# Substitutions in a minibinder against a response regulator receiver domain

The target is the receiver domain of a two-component response regulator from Bacteroidota.

Target sequence: MELQDFKQLRVWIIDDDLVSLFAARYGIEQLGKPYTVLDFDSAEVALKILHDSLEGAEELPDIILLDLVMPKMDGWEFLEKFEELPMHVKKTDIYILSAFLSTKERQRAKQHSEVKGYFDKPISKRALGRIFGEKENAI

Starting minibinder, 80 residues: QRERERGREKEDLKRFLEYFKDYFTEEEVRKLRDFIAGMGDDEELSEEKIEELASKFPPYRAYFFYRFLERMRERRRRRR

Predicted starting complex, target first:
């Protein structure tokens, strides 16, 4: 029972910026947990794979790290499309990453119940600790 | 859209270096900066140049740097 809670946490990173993707993956790897990490440089591709994965609930992400500013489909449009999916089988928590997050954007994010937090880019070790439930003893 | 700088390998390397500069020695940072400065604005690194650049570092840092360079190559292949 307890071993399975550590085994299958699936994390997706959606960000068109290669350095941001690499930095987030590297930071998650440094947590030393057996997480599965997929990164996507296109919101459209990520959404298509979500669509294709609906029958296999174990393939769906537990956590999405989502950038807001991306070409073609941005993070807000991704959120809207994500909410249209029949994902009642698994609850996915979304964390928004942004180089700059205005007060208006914070308020908009709160209208999406699956969005559990928002952090500046580049994502810090402290932010990752909060996302993945590690107690950092905030100082 | 005018996001060409976000997809350019030279700019990706500049941002990689700024993010991870504390992972490298001052001499290694200088070598990376010199290499990047010599790149053309739209240059795509050849496999030969990638191997040459990676060979300038100790194996564990070369491996770390190589992982980033492979991500650049994978993105390039998908955008063809």

The site centres on a target helix carrying Leu18, Val19, Leu21, Phe22, Ala23 and Tyr26. Around this largely nonpolar surface lie the target's acidic Asp17, Glu29, Asp39 and Asp41, and a loop containing Pro122. The binder meets it with helices 1 and 4.

All structures and binding effects here are computed rather than measured, and may be mistaken. Each step is compared with the parent, the best design up to that point.

## Contacts along the target helix

Step 1 is D12R. Binder Asp12, in helix 1, touches target Leu18 and sits near the like charge of Asp17. Computed binding goes down sharply, and the variant has no reliable placement on the target. Reversing the charge might have relieved repulsion, so the contacts do not explain the loss.

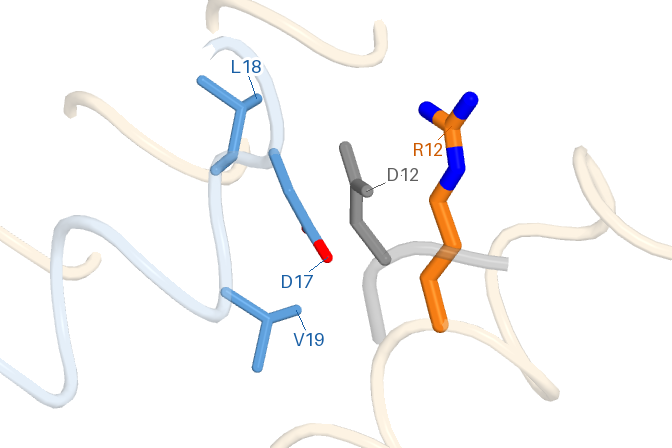
D12R beside target Asp17, Leu18 and Val19, with the old side chain gray, the new one orange and target residues blue. The close-ups each come from a single predicted structure, whose polar contacts are dashed; only those that persist from model to model count as bonds in the text.

Step 2 combines E3Q/R15T/F68M. The binder's loop residue Glu3 has no steady partner, its Arg15 pairs with target Asp17 and touches Val19, and its Phe68 covers target Leu18, Val19 and Phe22. The result is a large drop in computed binding, with no dependable pose. Losing the salt bridge or the aromatic ring could be responsible.

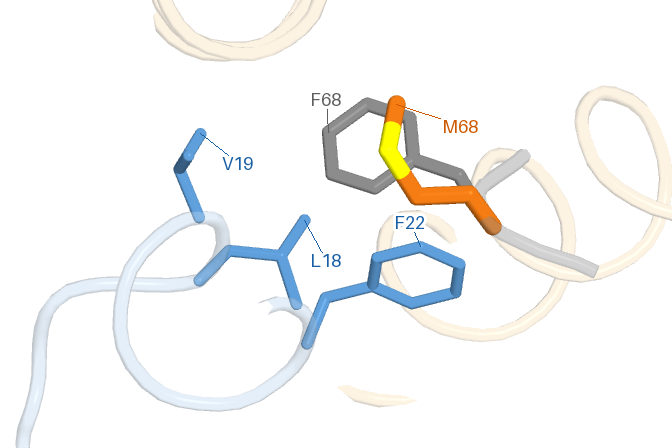
F68M overlaid on the parent's pose, with target Leu18, Val19 and Phe22.

Step 3 is Y19H/F64M/R78K. Binder Tyr19 lies against target Val19, Ala23 and Pro122, binder Phe64 meets target Phe22 and Tyr26, and binder Arg78 pairs with target Asp41. Computed binding falls a long way, and the docking becomes uncertain. Lysine keeps the positive charge, which suggests altered packing as the cause, though no substitution is isolated.

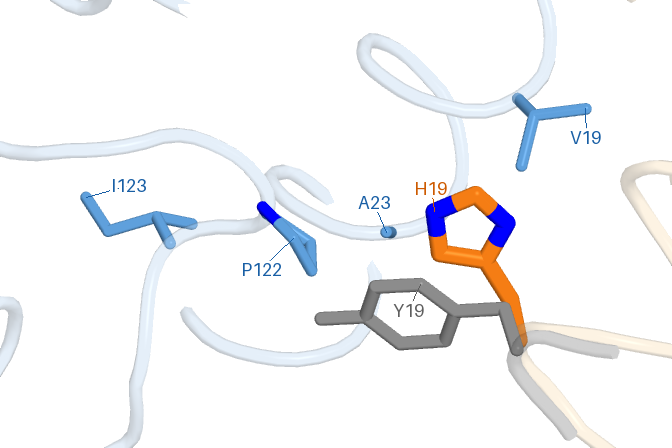
Y19H on the parent's pose, near target Val19, Ala23 and Pro122.

In step 4, Y19L/R67V/R75W changes the same tyrosine and two helix 4 arginines. Binder Arg67 touches target Phe22 and pairs with Glu29, while binder Arg75 rests on target Leu18. Computed binding goes down steeply. No clear interface emerges, perhaps because a ring and a salt bridge disappear together.

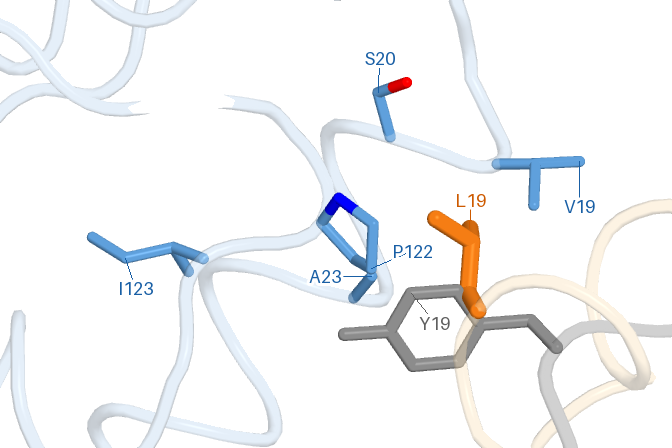
Y19L with target Val19, Ser20, Ala23 and Pro122.

Step 5, F68I, changes only the helix 4 ring that covers target Leu18, Val19 and Phe22. This sends computed binding far down and leaves the pose unresolved. A shorter, beta-branched side chain probably cannot span the same patch, and it suits a helix less well.

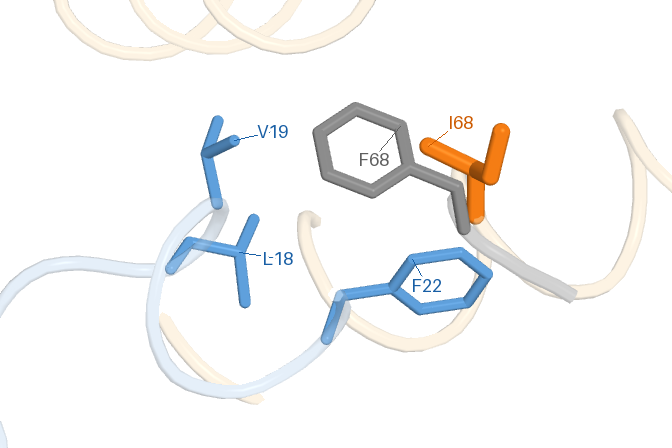
F68I superimposed on the parent's pose, facing target Leu18, Val19 and Phe22.

## The acidic rim and the face of helix 1

Step 6 is R15F, at the helix 1 arginine that pairs with target Asp17 and leans on Val19. Computed binding drops heavily, without a trustworthy pose. Phenylalanine offers nonpolar surface but presumably cannot make up for the lost charge pair.

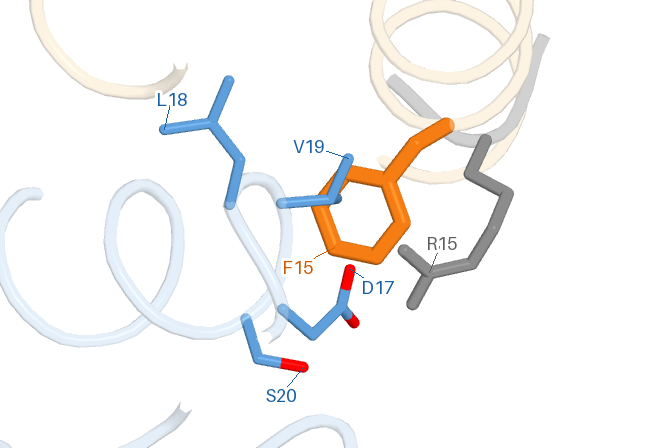
R15F on the parent's pose, beside target Asp17, Leu18 and Val19.

Step 7, R71I, replaces the helix 4 arginine that forms a salt bridge with target Asp39. A large fall in computed binding follows, and no new contacts can be assigned. Isoleucine may give up the bridge without reaching enough nonpolar surface in exchange.

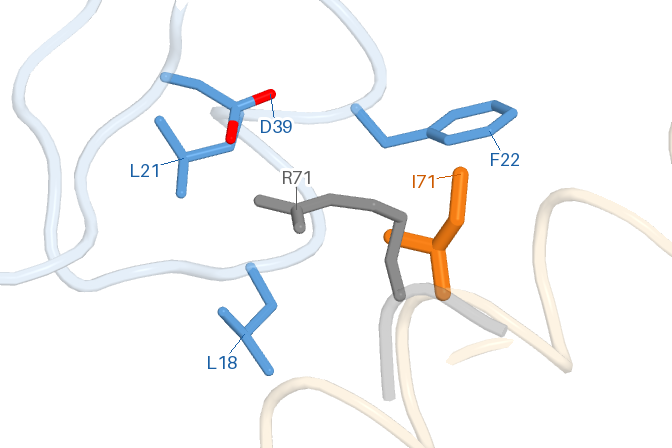
R71I with target Leu18, Leu21, Phe22 and Asp39.

Step 8 is F20P. Binder Phe20 sits against target Phe22 and Ala23. Computed binding goes down by a wide margin, and the binder's position is uncertain. Proline removes the ring and lacks a backbone NH, so it probably disturbs both the packing and helix 1.

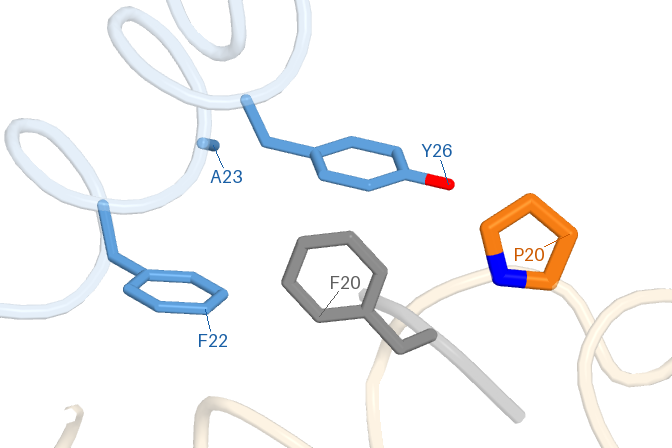
F20P overlaid on the parent's pose, with target Phe22, Ala23 and Tyr26.

Step 9, R15I, returns to the binder's partner for target Asp17 and Val19. Computed binding is far lower, with no settled pose. Aliphatic and aromatic replacements fare alike, pointing to a need for arginine's charge or reach.

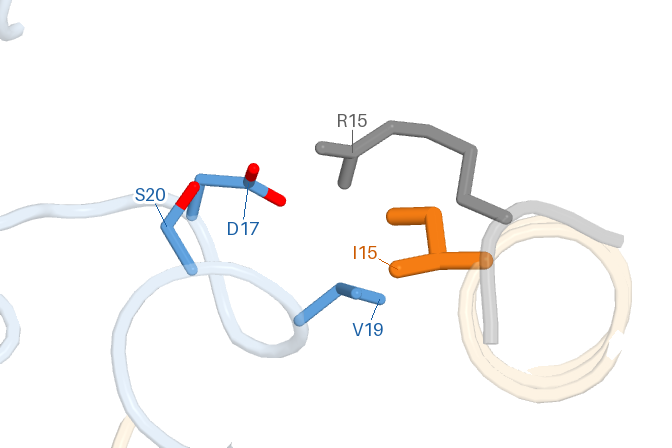
R15I on the parent's pose, near target Asp17, Val19 and Ser20.

Step 10 combines F16Y/F20R/R78L. Both binder phenylalanines touch target Phe22, the second also meets Ala23, and binder Arg78 bridges to target Asp41. Computed binding drops steeply, and the complex is poorly defined. Placing a charge against the nonpolar centre is one plausible cost among these changes.

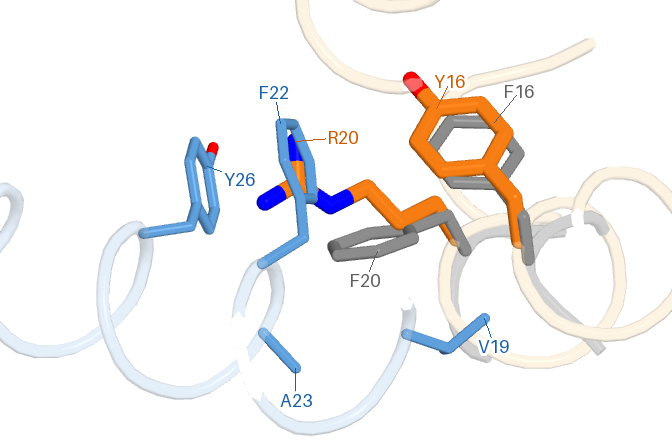
F16Y/F20R on the parent's pose, with target Val19, Phe22, Ala23 and Tyr26.

Step 11 is E3L/D12Y/Y19R. Binder Glu3 makes no lasting contact, Asp12 lies by target Asp17 and Leu18, and binder Tyr19 spans target Val19, Ala23 and Pro122. Computed binding goes far down, leaving no credible pose. Arginine may suit the tyrosine's nonpolar surroundings poorly, but its share of the loss is unknown.

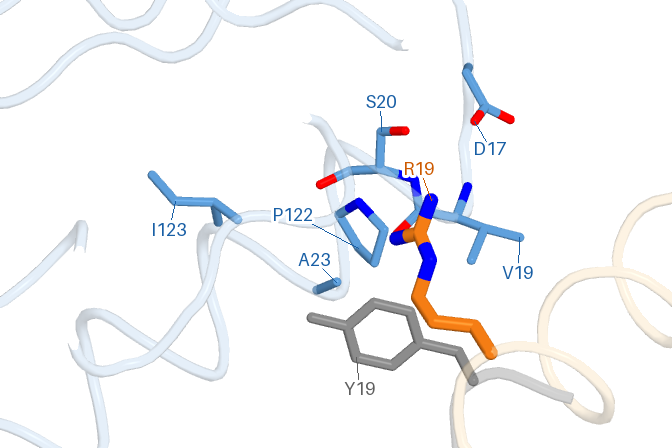
Y19R superimposed on the parent's pose, near target Val19, Ala23 and Pro122.

## Helix 4, from target Phe22 to Asp41

Step 12, R71P, again replaces the binder's partner for target Asp39. Computed binding goes down, and the binding mode is unclear. Proline cannot form the salt bridge and may bend helix 4.

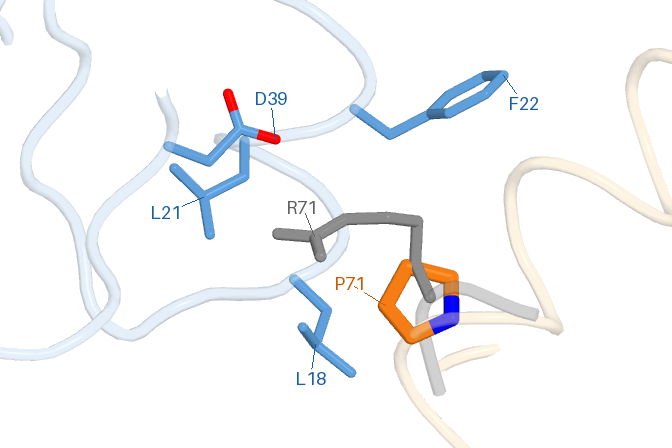
R71P beside target Leu18, Leu21, Phe22 and Asp39.

Step 13 is R78H, near the end of helix 4, where the arginine pairs with target Asp41. Computed binding declines, with no firm placement. Histidine is shorter and mostly neutral, so it is unlikely to sustain that pairing.

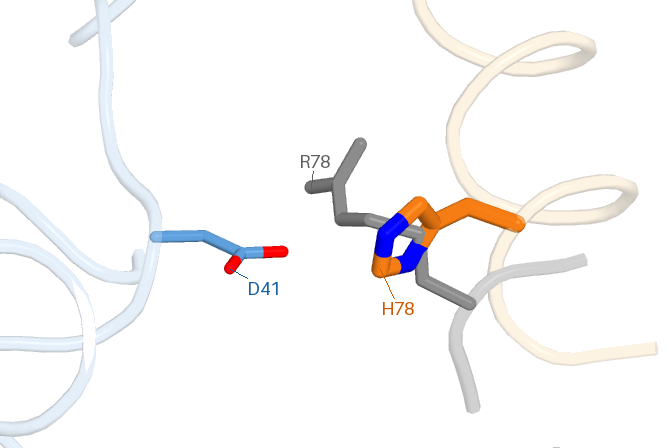
R78H with target Asp41.

Step 14 puts asparagine at the same contact with target Asp41, as R78N. Here too computed binding falls and the pose is unreliable. Polarity alone seems insufficient to replace the salt bridge in this parent, which is still the starting design.

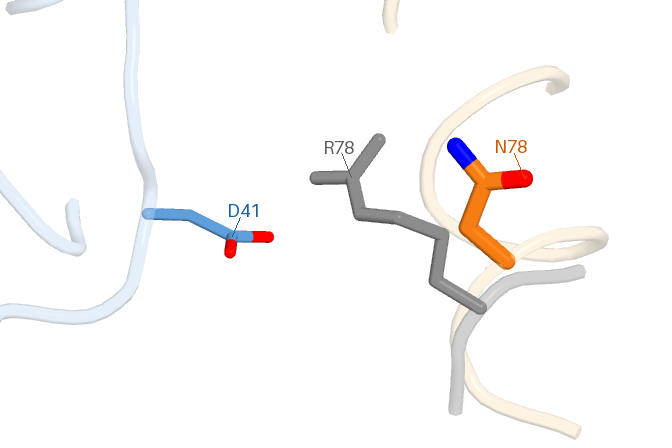
R78N with target Asp41.

Step 15 combines F64L/R71F/M72L in helix 4. Binder Phe64 touches target Phe22 and Tyr26, binder Arg71 pairs with target Asp39, and binder Met72 rests on target Leu18. Computed binding goes up greatly, and all three substitutions pass into the new parent.

The two leucines keep their predecessors' partners, while binder Phe71 lies against target Leu21, Phe22 and Asp39. Binder Arg75 takes over the salt bridge to Asp39, binder Arg76 reaches target Leu18, and binder Tyr19 adds target Ser20. Meanwhile the binder's Phe16, Phe68 and Arg78 lose contact with target Phe22, Leu18 and Asp41, respectively.

A likely explanation is that the ring extends nonpolar coverage, as isoleucine and proline may not, while a neighbouring arginine satisfies the acid. The leucines could also contribute, so the gain belongs to the set.

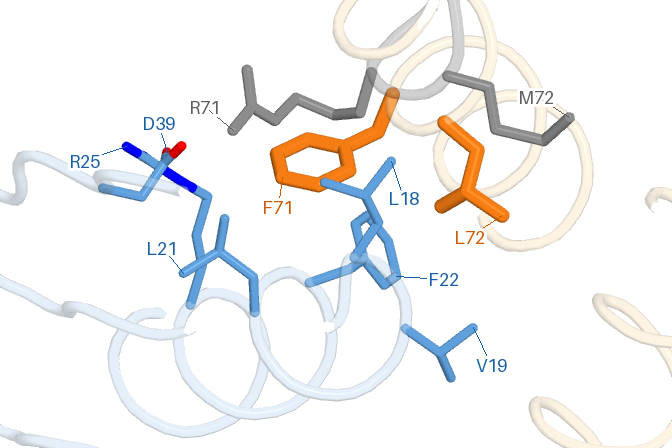
R71F/M72L with target Leu18, Leu21, Phe22 and Asp39.

## The interface edges and a binder loop

Step 16 is D12R/Y19L/R75I. Binder Asp12 now only grazes target Val19, binder Tyr19 contacts target Val19, Ser20, Ala23 and Pro122, and binder Arg75 touches target Leu18 while pairing with Asp39. Computed binding goes down sharply, so the parent stays.

Binder Arg12 meets target Leu18 and Val19, but binder Leu19 keeps only target Pro122, and binder Ile75 only target Leu18. Target Arg25 now touches binder Phe71 and lies near the like charge of binder Arg67. Binder Arg78 gains a hydrogen bond to the backbone of target Asp39. Binder Arg79 loses one to the backbone of target Asp16 and, with binder Arg76, leaves target Leu18. Thinner packing at position 19 and the missing salt bridge probably outweigh the gains.

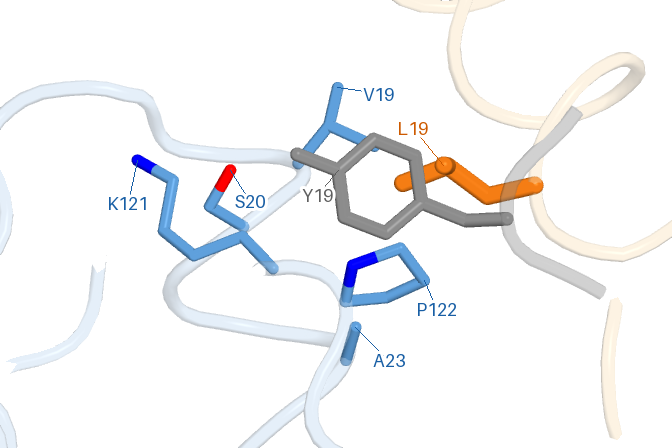
Y19L near target Val19, Ser20, Ala23 and Pro122.

Step 17 is T25S, at a binder loop threonine with no persistent target contact. Computed binding goes up, and the substitution is kept. Serine has no steady partner on the target either, so the contacts leave this gain unexplained.

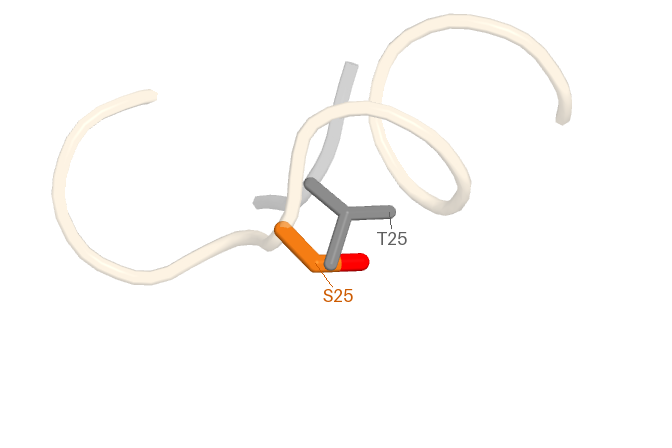
T25S, with no target residue near enough to be drawn.

## The whole interface

The best design carries T25S/F64L/R71F/M72L. Its interface is confidently predicted, and its computed binding is far above that of the start.

Final sequence: QRERERGREKEDLKRFLEYFKDYFSEEEVRKLRDFIAGMGDDEELSEEKIEELASKFPPYRAYLFYRFLEFLRERRRRRR

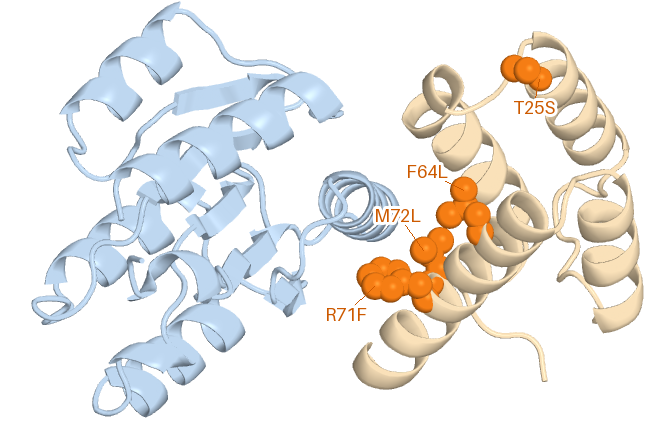
The final complex, with the target pale blue, the binder pale orange and side chains changed from the start as orange spheres.

The predictions favor broad nonpolar coverage of the target helix. Binder Phe20, Phe68 and Phe71 gather around target Phe22, and binder Tyr19 reaches from that helix to target Pro122. Leucines serve at binder positions 64 and 72, at least alongside Phe71, and binder Tyr23 meets target Tyr26 and Lys125. Serine is preferred over threonine at loop position 25.

At the rim, the predictions favor long, positive side chains. Binder Arg15, Arg67, Arg75 and Arg79 pair with target Asp17, Glu29, Asp39 and Asp41, respectively, and each also touches nonpolar surface.

They disfavor proline in the contact helices, isoleucine at binder position 68, arginine at 12, and removing a salt bridge with nothing to replace it. Substitutions for binder Tyr19 also look unfavorable, although that evidence comes only from combinations.